# Side-chain changes in a nanobody against a BMC domain protein

The binder covered one face of a helix, and the strand beside it, on a BMC domain-containing protein from Chlorobiales. That surface mixed small and hydrophobic side chains with charged and polar ones. The binder was a nanobody of 122 residues, numbered here sequentially along its chain, as is the target. All structures and binding effects came from computation rather than measurement.

Target sequence: MSALGIVETKGFVGALEAANAMLKAGNVELVSKEAIGGGYVAVVVKGEQPAVKHAVEAGAIAAQRAGELISAHMLENPHEHLYRLLSKV

Starting design: EVQLQASGGGFVQPGGSLRLSCAASGATSNLFVAGWFRQAPGKEREFVSAIGLSSPDVHYYADSVKGRFTISRDNSKNTVYLQMNSLRAEDTATYYCAWSRFGSGGGRTRYWGQGTQVTVSS

In silico complex, binder last:
């Protein structure tokens, strides 16, 4: 069962650094990048719960170094239709 | 609520060592990252180091401290440590620990300690 991991940043550079760190840190798949407005960006990955947690930790730290980390979230058992709310890339 | 207690600062000569610790208490179950920032007088607060709380191989250092500082954690005590070796005058600052938790609908996701002073001087 796939979990979702979300890291929200202010600034595109922070989002790129977070996404890169997440993909390198765990066996996760990039699902979405959500541009919220005002320079806020959320990066969404999916995978097994341990991998997603590892990825979110790495992504959050990378965001803190490169820019501004706003928030981090994990959804352990998202409903399958939740993916319809995400902007696919 | 999460309370942070930082300790271990002090006066040290150049080349010396200090070990900082930061313990978290309260509602700690969703904490996932802990780390250290520092602020010298007249400067912006800057990132020093951070570590993942479930994956300890996830850790980072600012370039200025890499090779001299080591971050570690003890999850059984909800504590993160910063071992600072080969200290230099430019390391003089107030050191703040920070812990992050997963968000839960717009509540506070980051907690800061009060800070501990590190002074490196001859």
């Amino acid at each position: 069962m796939s979990a979702l991991g979300i890291v929200e940043t202010k600034g595109f550079v922070g989002a790129l650094e977070a996404a890169n760190a997440m993909l390198k840190a765990g066996n996760v798949e990039l699902v979405s990048k959500e541009a919220i407005g005002g320079g806020y960006v959320a990066v969404v990955v999916k995978g097994e719960q341990p991998a997603v947690k590892h990825a979110v930790e790495a992504g959050a730290i990378a965001a803190q170094r490169a820019g501004e980390l706003i928030s981090a979230h994990m959804l352990e058992n998202p409903h399958e239709h939740l993916y319809r709310l995400l902007s696919k890339v | 609520e999460v309370q942070l207690q930082a300790s271990g600062g002090g006066f040290v000569q150049p080349g010396g060592s200090l070990r900082l610790s930061c313990a978290a208490s309260g509602a700690t179950s969703n904490l996932f990252v802990a780390g250290w920032f520092r602020q010298a007088p007249g400067k912006e607060r800057e990132f020093v180091s951070a570590i993942g709380l479930s994956s300890p191989d996830v850790h980072y250092y600012a370039d200025s401290v890499k090779g001299r500082f080591t971050i570690s954690r003890d999850n059984s005590k909800n504590t993160v440590y910063l071992q600072m070796n080969s200290l230099r005058a430019e390391d003089t600052a107030t050191y703040y620990c920070a812990w992050s938790r997963f968000g839960s609908g717009g509540g506070r996701t980051r907690y800061w300690g009060q800070g501990t002073q590190v002074t490196v001087s001859s």

In the starting model, the nanobody's CDR1 and CDR2 loops and parts of its framework lay along the target helix from K53 to R65. CDR3 reached both this helix and the target strand at A72 to M74. Each trial made one change to the best design so far and was compared with it.

## Between the helix and the strand

Trial 1 made the change F32→L in CDR1, and predicted binding was essentially flat. The phenylalanine had rested on target V56, E57, A60 and A72, bridging helix and strand, whereas leucine reached only V56 and E57. Binder V33 picked up A60, while CDR2 lost some packing against target K53 and H54. A fairly large hydrophobic side chain apparently sufficed here, but F32 was retained.

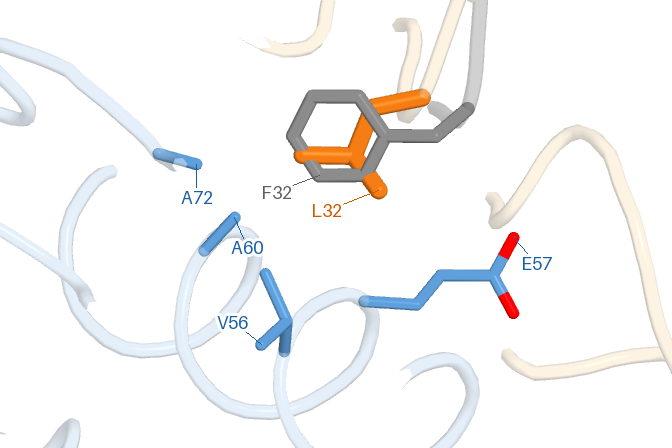
F32→L is shown with target V56, E57, A60 and A72, with the old side chain in gray, the new one in orange and target residues in blue. Here and below, any dashes link polar atoms that lie close in one sampled model; the text goes by what most predictions agree on, which may be fewer bonds.

In trial 2, the R101→Y variant in CDR3 was predicted to bind the target worse. The arginine had only grazed target A72, yet with tyrosine the complex could not be modelled reliably. So marginal a contact does not explain the loss, although a rigid ring may have disturbed the loop. R101 stayed.

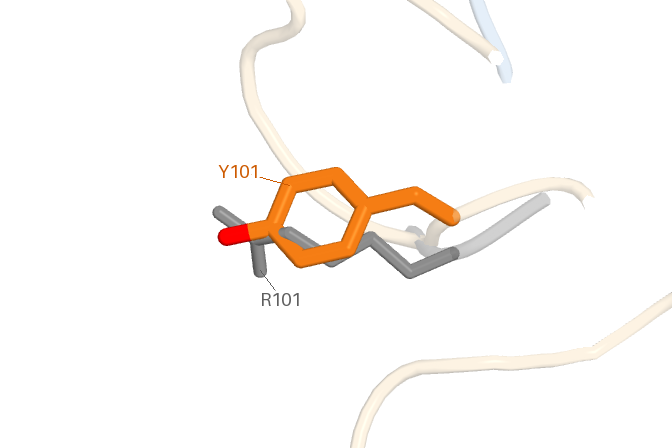
R101→Y is shown, with no target residue near enough to be drawn.

## The helix around H54 and E57

Trial 3 introduced S55→D in CDR2, which appeared to hurt predicted binding. The serine had lain against target H54 and hydrogen-bonded through its backbone to target E57. The aspartate variant had no dependable placement on the target, plausibly because it brought a negative charge close to that glutamate. The change was discarded.

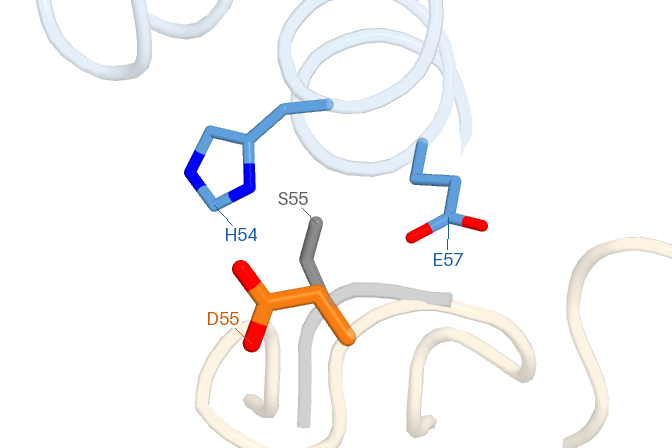
S55→D is shown with target H54 and E57.

For S55→A, in trial 4, the prediction was that binding went up. The serine's contacts with target H54 and E57 gave way to a backbone hydrogen bond from alanine to H54. Binder S54 lost its packing on target K53, and binder V58 lost target H54 and E57, so the contacts offer no clear reason for the gain. Together with the aspartate result, it suggested that a small, uncharged residue suited this position and that the hydroxyl was dispensable. A55 was carried forward.

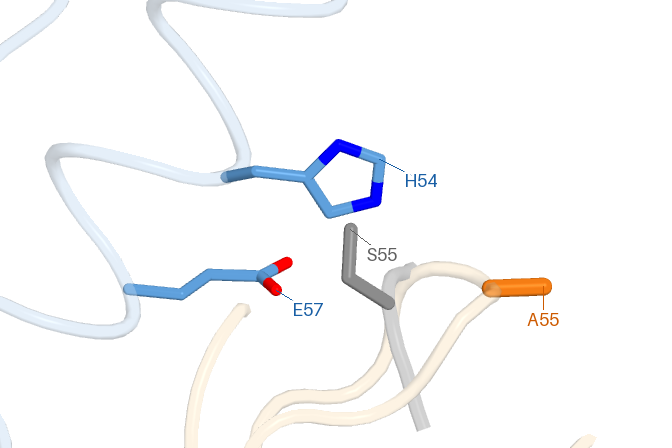
S55→A is shown with target H54 and E57.

The V33→F variant in CDR1, tested in trial 5, was predicted to bind much worse. Valine had fitted against target E57 and I61, and with phenylalanine no reliable complex emerged. The likely explanation was crowding, since a ring needs far more room than valine where the binder lies close against a helix. V33 was kept.

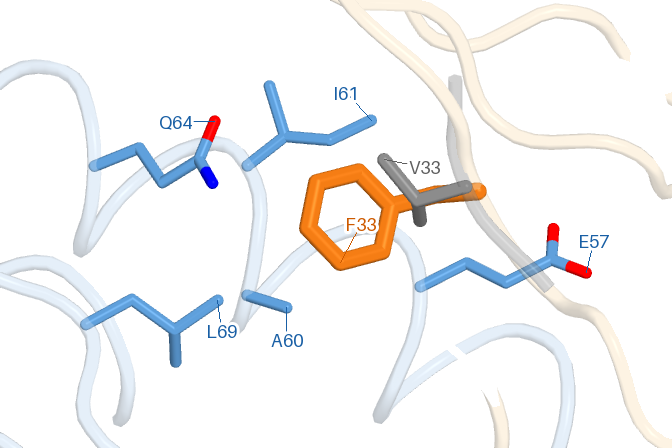
V33→F is shown with target E57, A60, I61, Q64 and L69.

In trial 6, L53→K in CDR2 seemed to matter little for predicted binding. Leucine had made only glancing contact with target E57. The lysine hydrogen-bonded to that residue through its backbone, but formed no salt bridge despite the opposite charges. Binder V58 regained target H54, and binder R110 gained a hydrogen bond to target Q64. These gains may have been offset as binder F32 lost target V56 and binder A55 lost its bond to target H54. L53 remained.

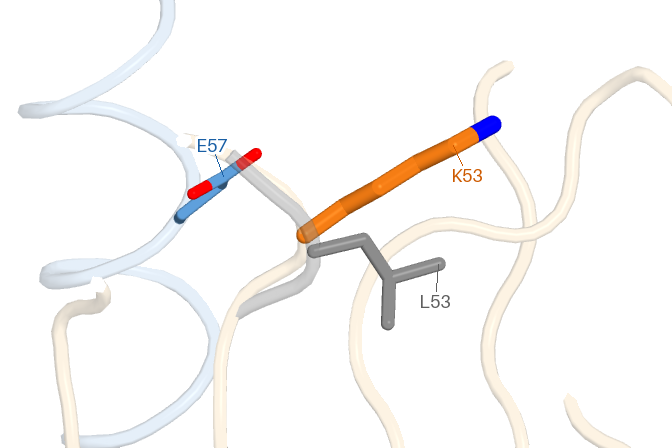
Binder L53→K is shown with target E57.

## The margins of CDR3 and CDR2

The prediction for R101→K, in trial 7, was that binding held level. The arginine's faint contact with target A72 disappeared, and lysine made no lasting contact of its own, although binder S54 recovered its packing on target K53. Since lysine was tolerated and tyrosine was not, the position may favor a flexible, positively charged side chain for reasons other than direct contact. The change was not adopted.

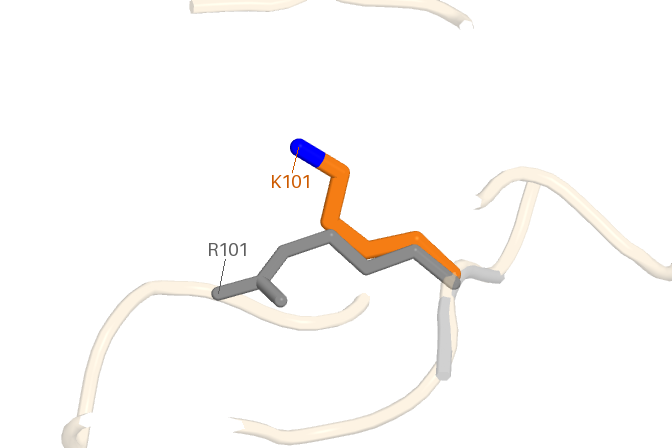
R101→K is shown, with no target residue within drawing range.

In trial 8, the L53→I variant was predicted to bind less well. Like leucine, isoleucine only brushed target E57. Binder A55 moved its backbone hydrogen bond from target H54 to E57 and packed against H54, while binder S54 regained target K53. These shifts do not account for the decline. One possibility is that isoleucine, which branches next to the backbone, suited the loop less well than leucine or lysine, which do not. L53 was again kept.

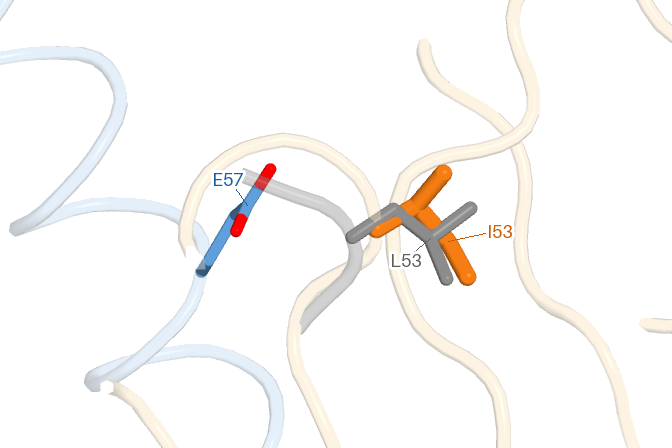
Binder L53→I is shown with target E57.

Trial 9 made the change V58→L in CDR2, which appeared to weaken predicted binding. Valine had sat on target A58, and the longer leucine reached target E57 as well, but binder A55 lost its backbone hydrogen bond to target H54. The added length may have nudged the loop out of its preferred position, so a wider contact was not necessarily a better one. V58 stayed.

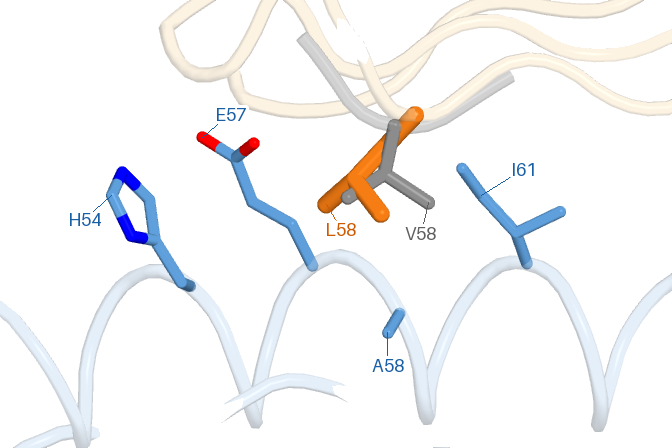
Binder V58→L is shown with target H54, E57, A58 and I61.

## The strand and the adjoining helix face

For G103→R in CDR3, in trial 10, computed binding was about unchanged. Glycine had formed a backbone-to-backbone hydrogen bond with target A72 and another bond from its backbone to target H73. Arginine kept the first, lost the second and laid its side chain against target S71 and H73. The shared bond to A72 needs no particular side chain, which may explain the tolerance. G103 was retained.

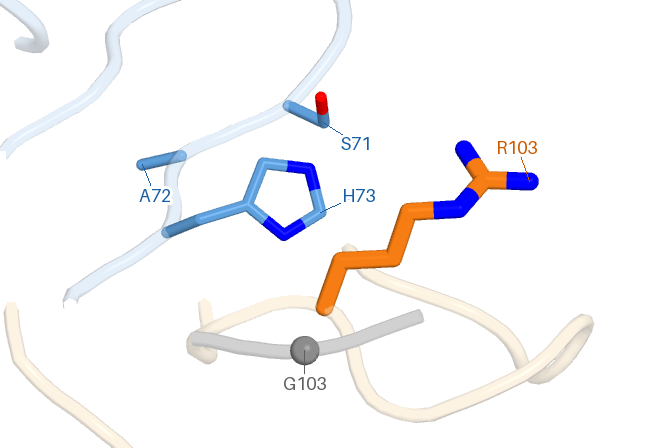
G103→R is shown with target S71, A72 and H73.

The F102→R variant of trial 11 was predicted to bind the target more weakly. The phenylalanine had packed against target K53, A72, H73 and M74. Arginine gave up that packing and placed its positive charge near target K53. Both the loss of the ring and repulsion between like charges probably contributed, and the change was dropped.

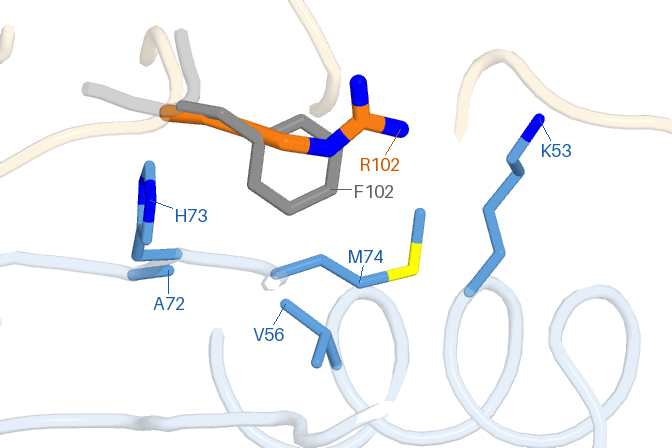
F102→R is shown with target K53, V56, A72, H73 and M74.

In trial 12, F32→S appeared to hurt predicted binding severely. The ring had covered target V56, E57, A60 and A72, and the serine variant could not be placed on the target with any certainty. Leucine had been tolerated here, so the loss probably reflected missing hydrophobic bulk more than missing aromatic character. F32 stayed.

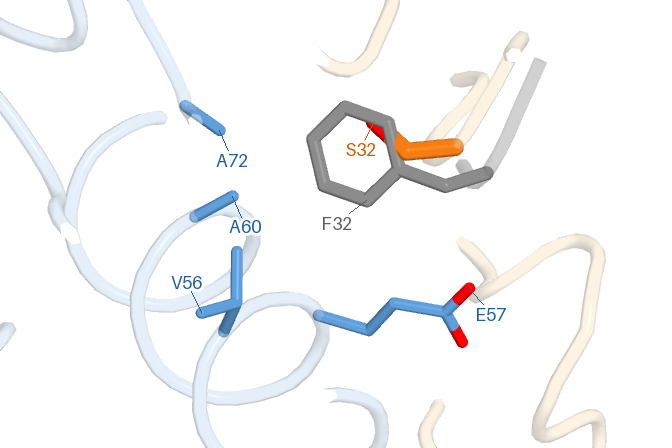
F32→S is shown with target V56, E57, A60 and A72.

The prediction for F102→Y, in trial 13, was that binding rose. Tyrosine kept the ring's packing on target A72 and H73, though not on K53 or M74. Binder V58 regained target H54, and binder Y60 lost target R65. No hydrogen bond from the new hydroxyl appeared, so the contacts leave the gain unexplained. Set beside the arginine result, it suggested that an uncharged aromatic ring suited this site. Y102 joined A55 in the best design so far.

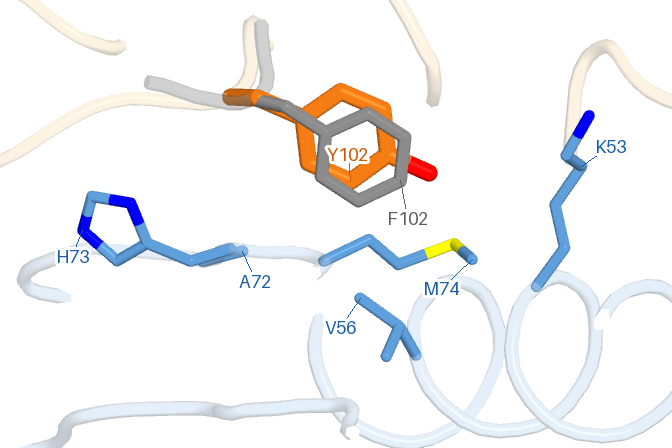
F102→Y is shown with target K53, V56, A72, H73 and M74.

## The helix from V56 to Q64

In trial 14, the R110→Y variant in CDR3 was predicted to bind the target better. Both side chains packed against target Q64. With tyrosine, binder Y60 recovered its contact with target R65, and binder T109 settled against target L69. A flat ring may have offered the glutamine a firmer surface than a flexible arginine did, helping nearby residues to seat. Y110 was carried forward.

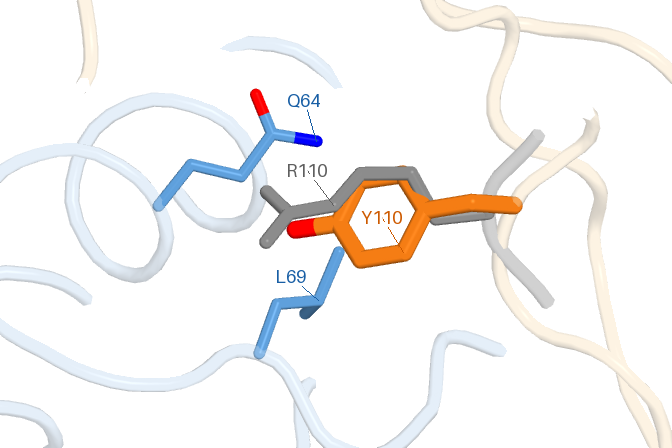
R110→Y is shown with target Q64 and L69.

Trial 15 introduced S100→T in CDR3, which seemed to help predicted binding. In the best design so far, the serine hydrogen-bonded to target Q64, and threonine preserved that bond without any new contact. Its extra methyl group may have restricted the side chain's motion or filled a little space, but the contacts do not show a cause. T100 was adopted.

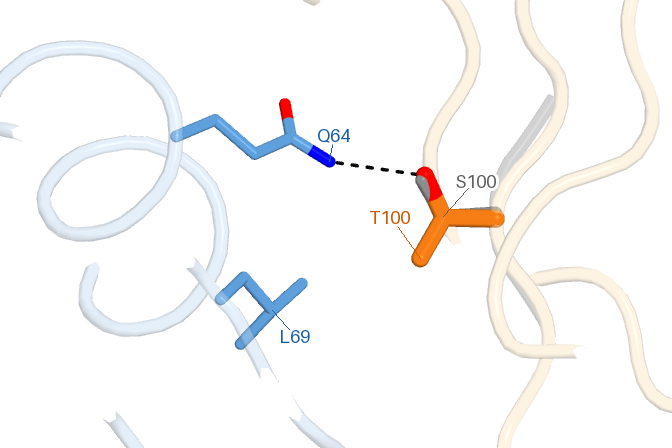
S100→T is shown with target Q64 and L69.

For F32→G, in trial 16, predicted binding fell sharply. Glycine removed the side chain that had spanned target V56, E57, A60 and A72, and no trustworthy model of the complex resulted. As with serine, the hydrophobic patch was presumably left uncovered, and glycine may also have loosened CDR1. F32 was kept.

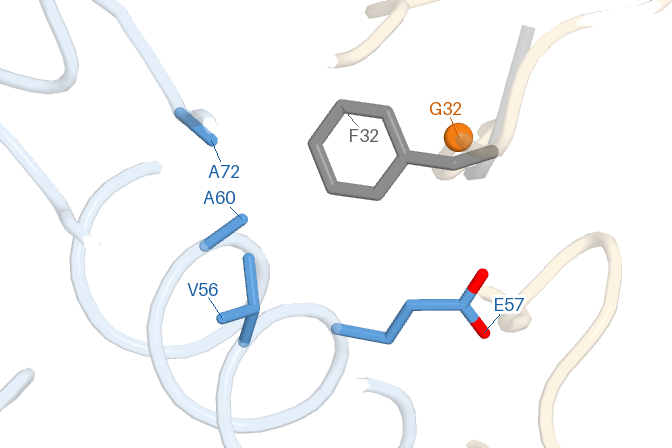
F32→G is shown with target V56, E57, A60 and A72.

## The assembled interface

The best design overall carried S55→A, F102→Y, R110→Y and S100→T. It was predicted to bind far better than the starting design, and its interface was modelled with confidence.

Final design: EVQLQASGGGFVQPGGSLRLSCAASGATSNLFVAGWFRQAPGKEREFVSAIGLSAPDVHYYADSVKGRFTISRDNSKNTVYLQMNSLRAEDTATYYCAWTRYGSGGGRTYYWGQGTQVTVSS

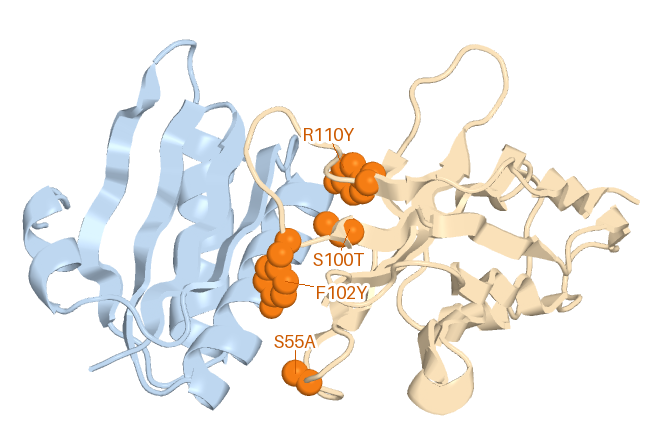
The whole final complex is shown with the target in pale blue, the binder in pale orange and the side chains that differ from the start as orange spheres.

On the target helix, the predictions favored a large hydrophobic residue at binder position 32, covering target V56 and A60 and ideally reaching A72. Compact side chains were preferred beside it: valine at binder positions 33 and 58, and alanine at 55. In the final model, the backbones of binder S54 and A55 hydrogen-bonded to target E57, as did the S54 side chain.

Farther along the helix, the predictions favored binder T100 as a hydrogen-bond partner for target Q64, with the ring of binder Y110 packed against the same residue. Framework residues F37, F47 and Y60 together covered target I61, Q64 and R65, and binder D63 formed a salt bridge with R65, although no trial varied these positions. At the strand, the preferred arrangement had binder Y102 against target H73 and, in the final model, M74, with the backbone of binder position 103 bonded to target A72.

The predictions disfavored a small residue at binder position 32, added bulk at 33 or 58, isoleucine at 53 and tyrosine at 101. They also argued against like charges, whether an aspartate at binder position 55 near target E57 or an arginine at binder position 102 near target K53.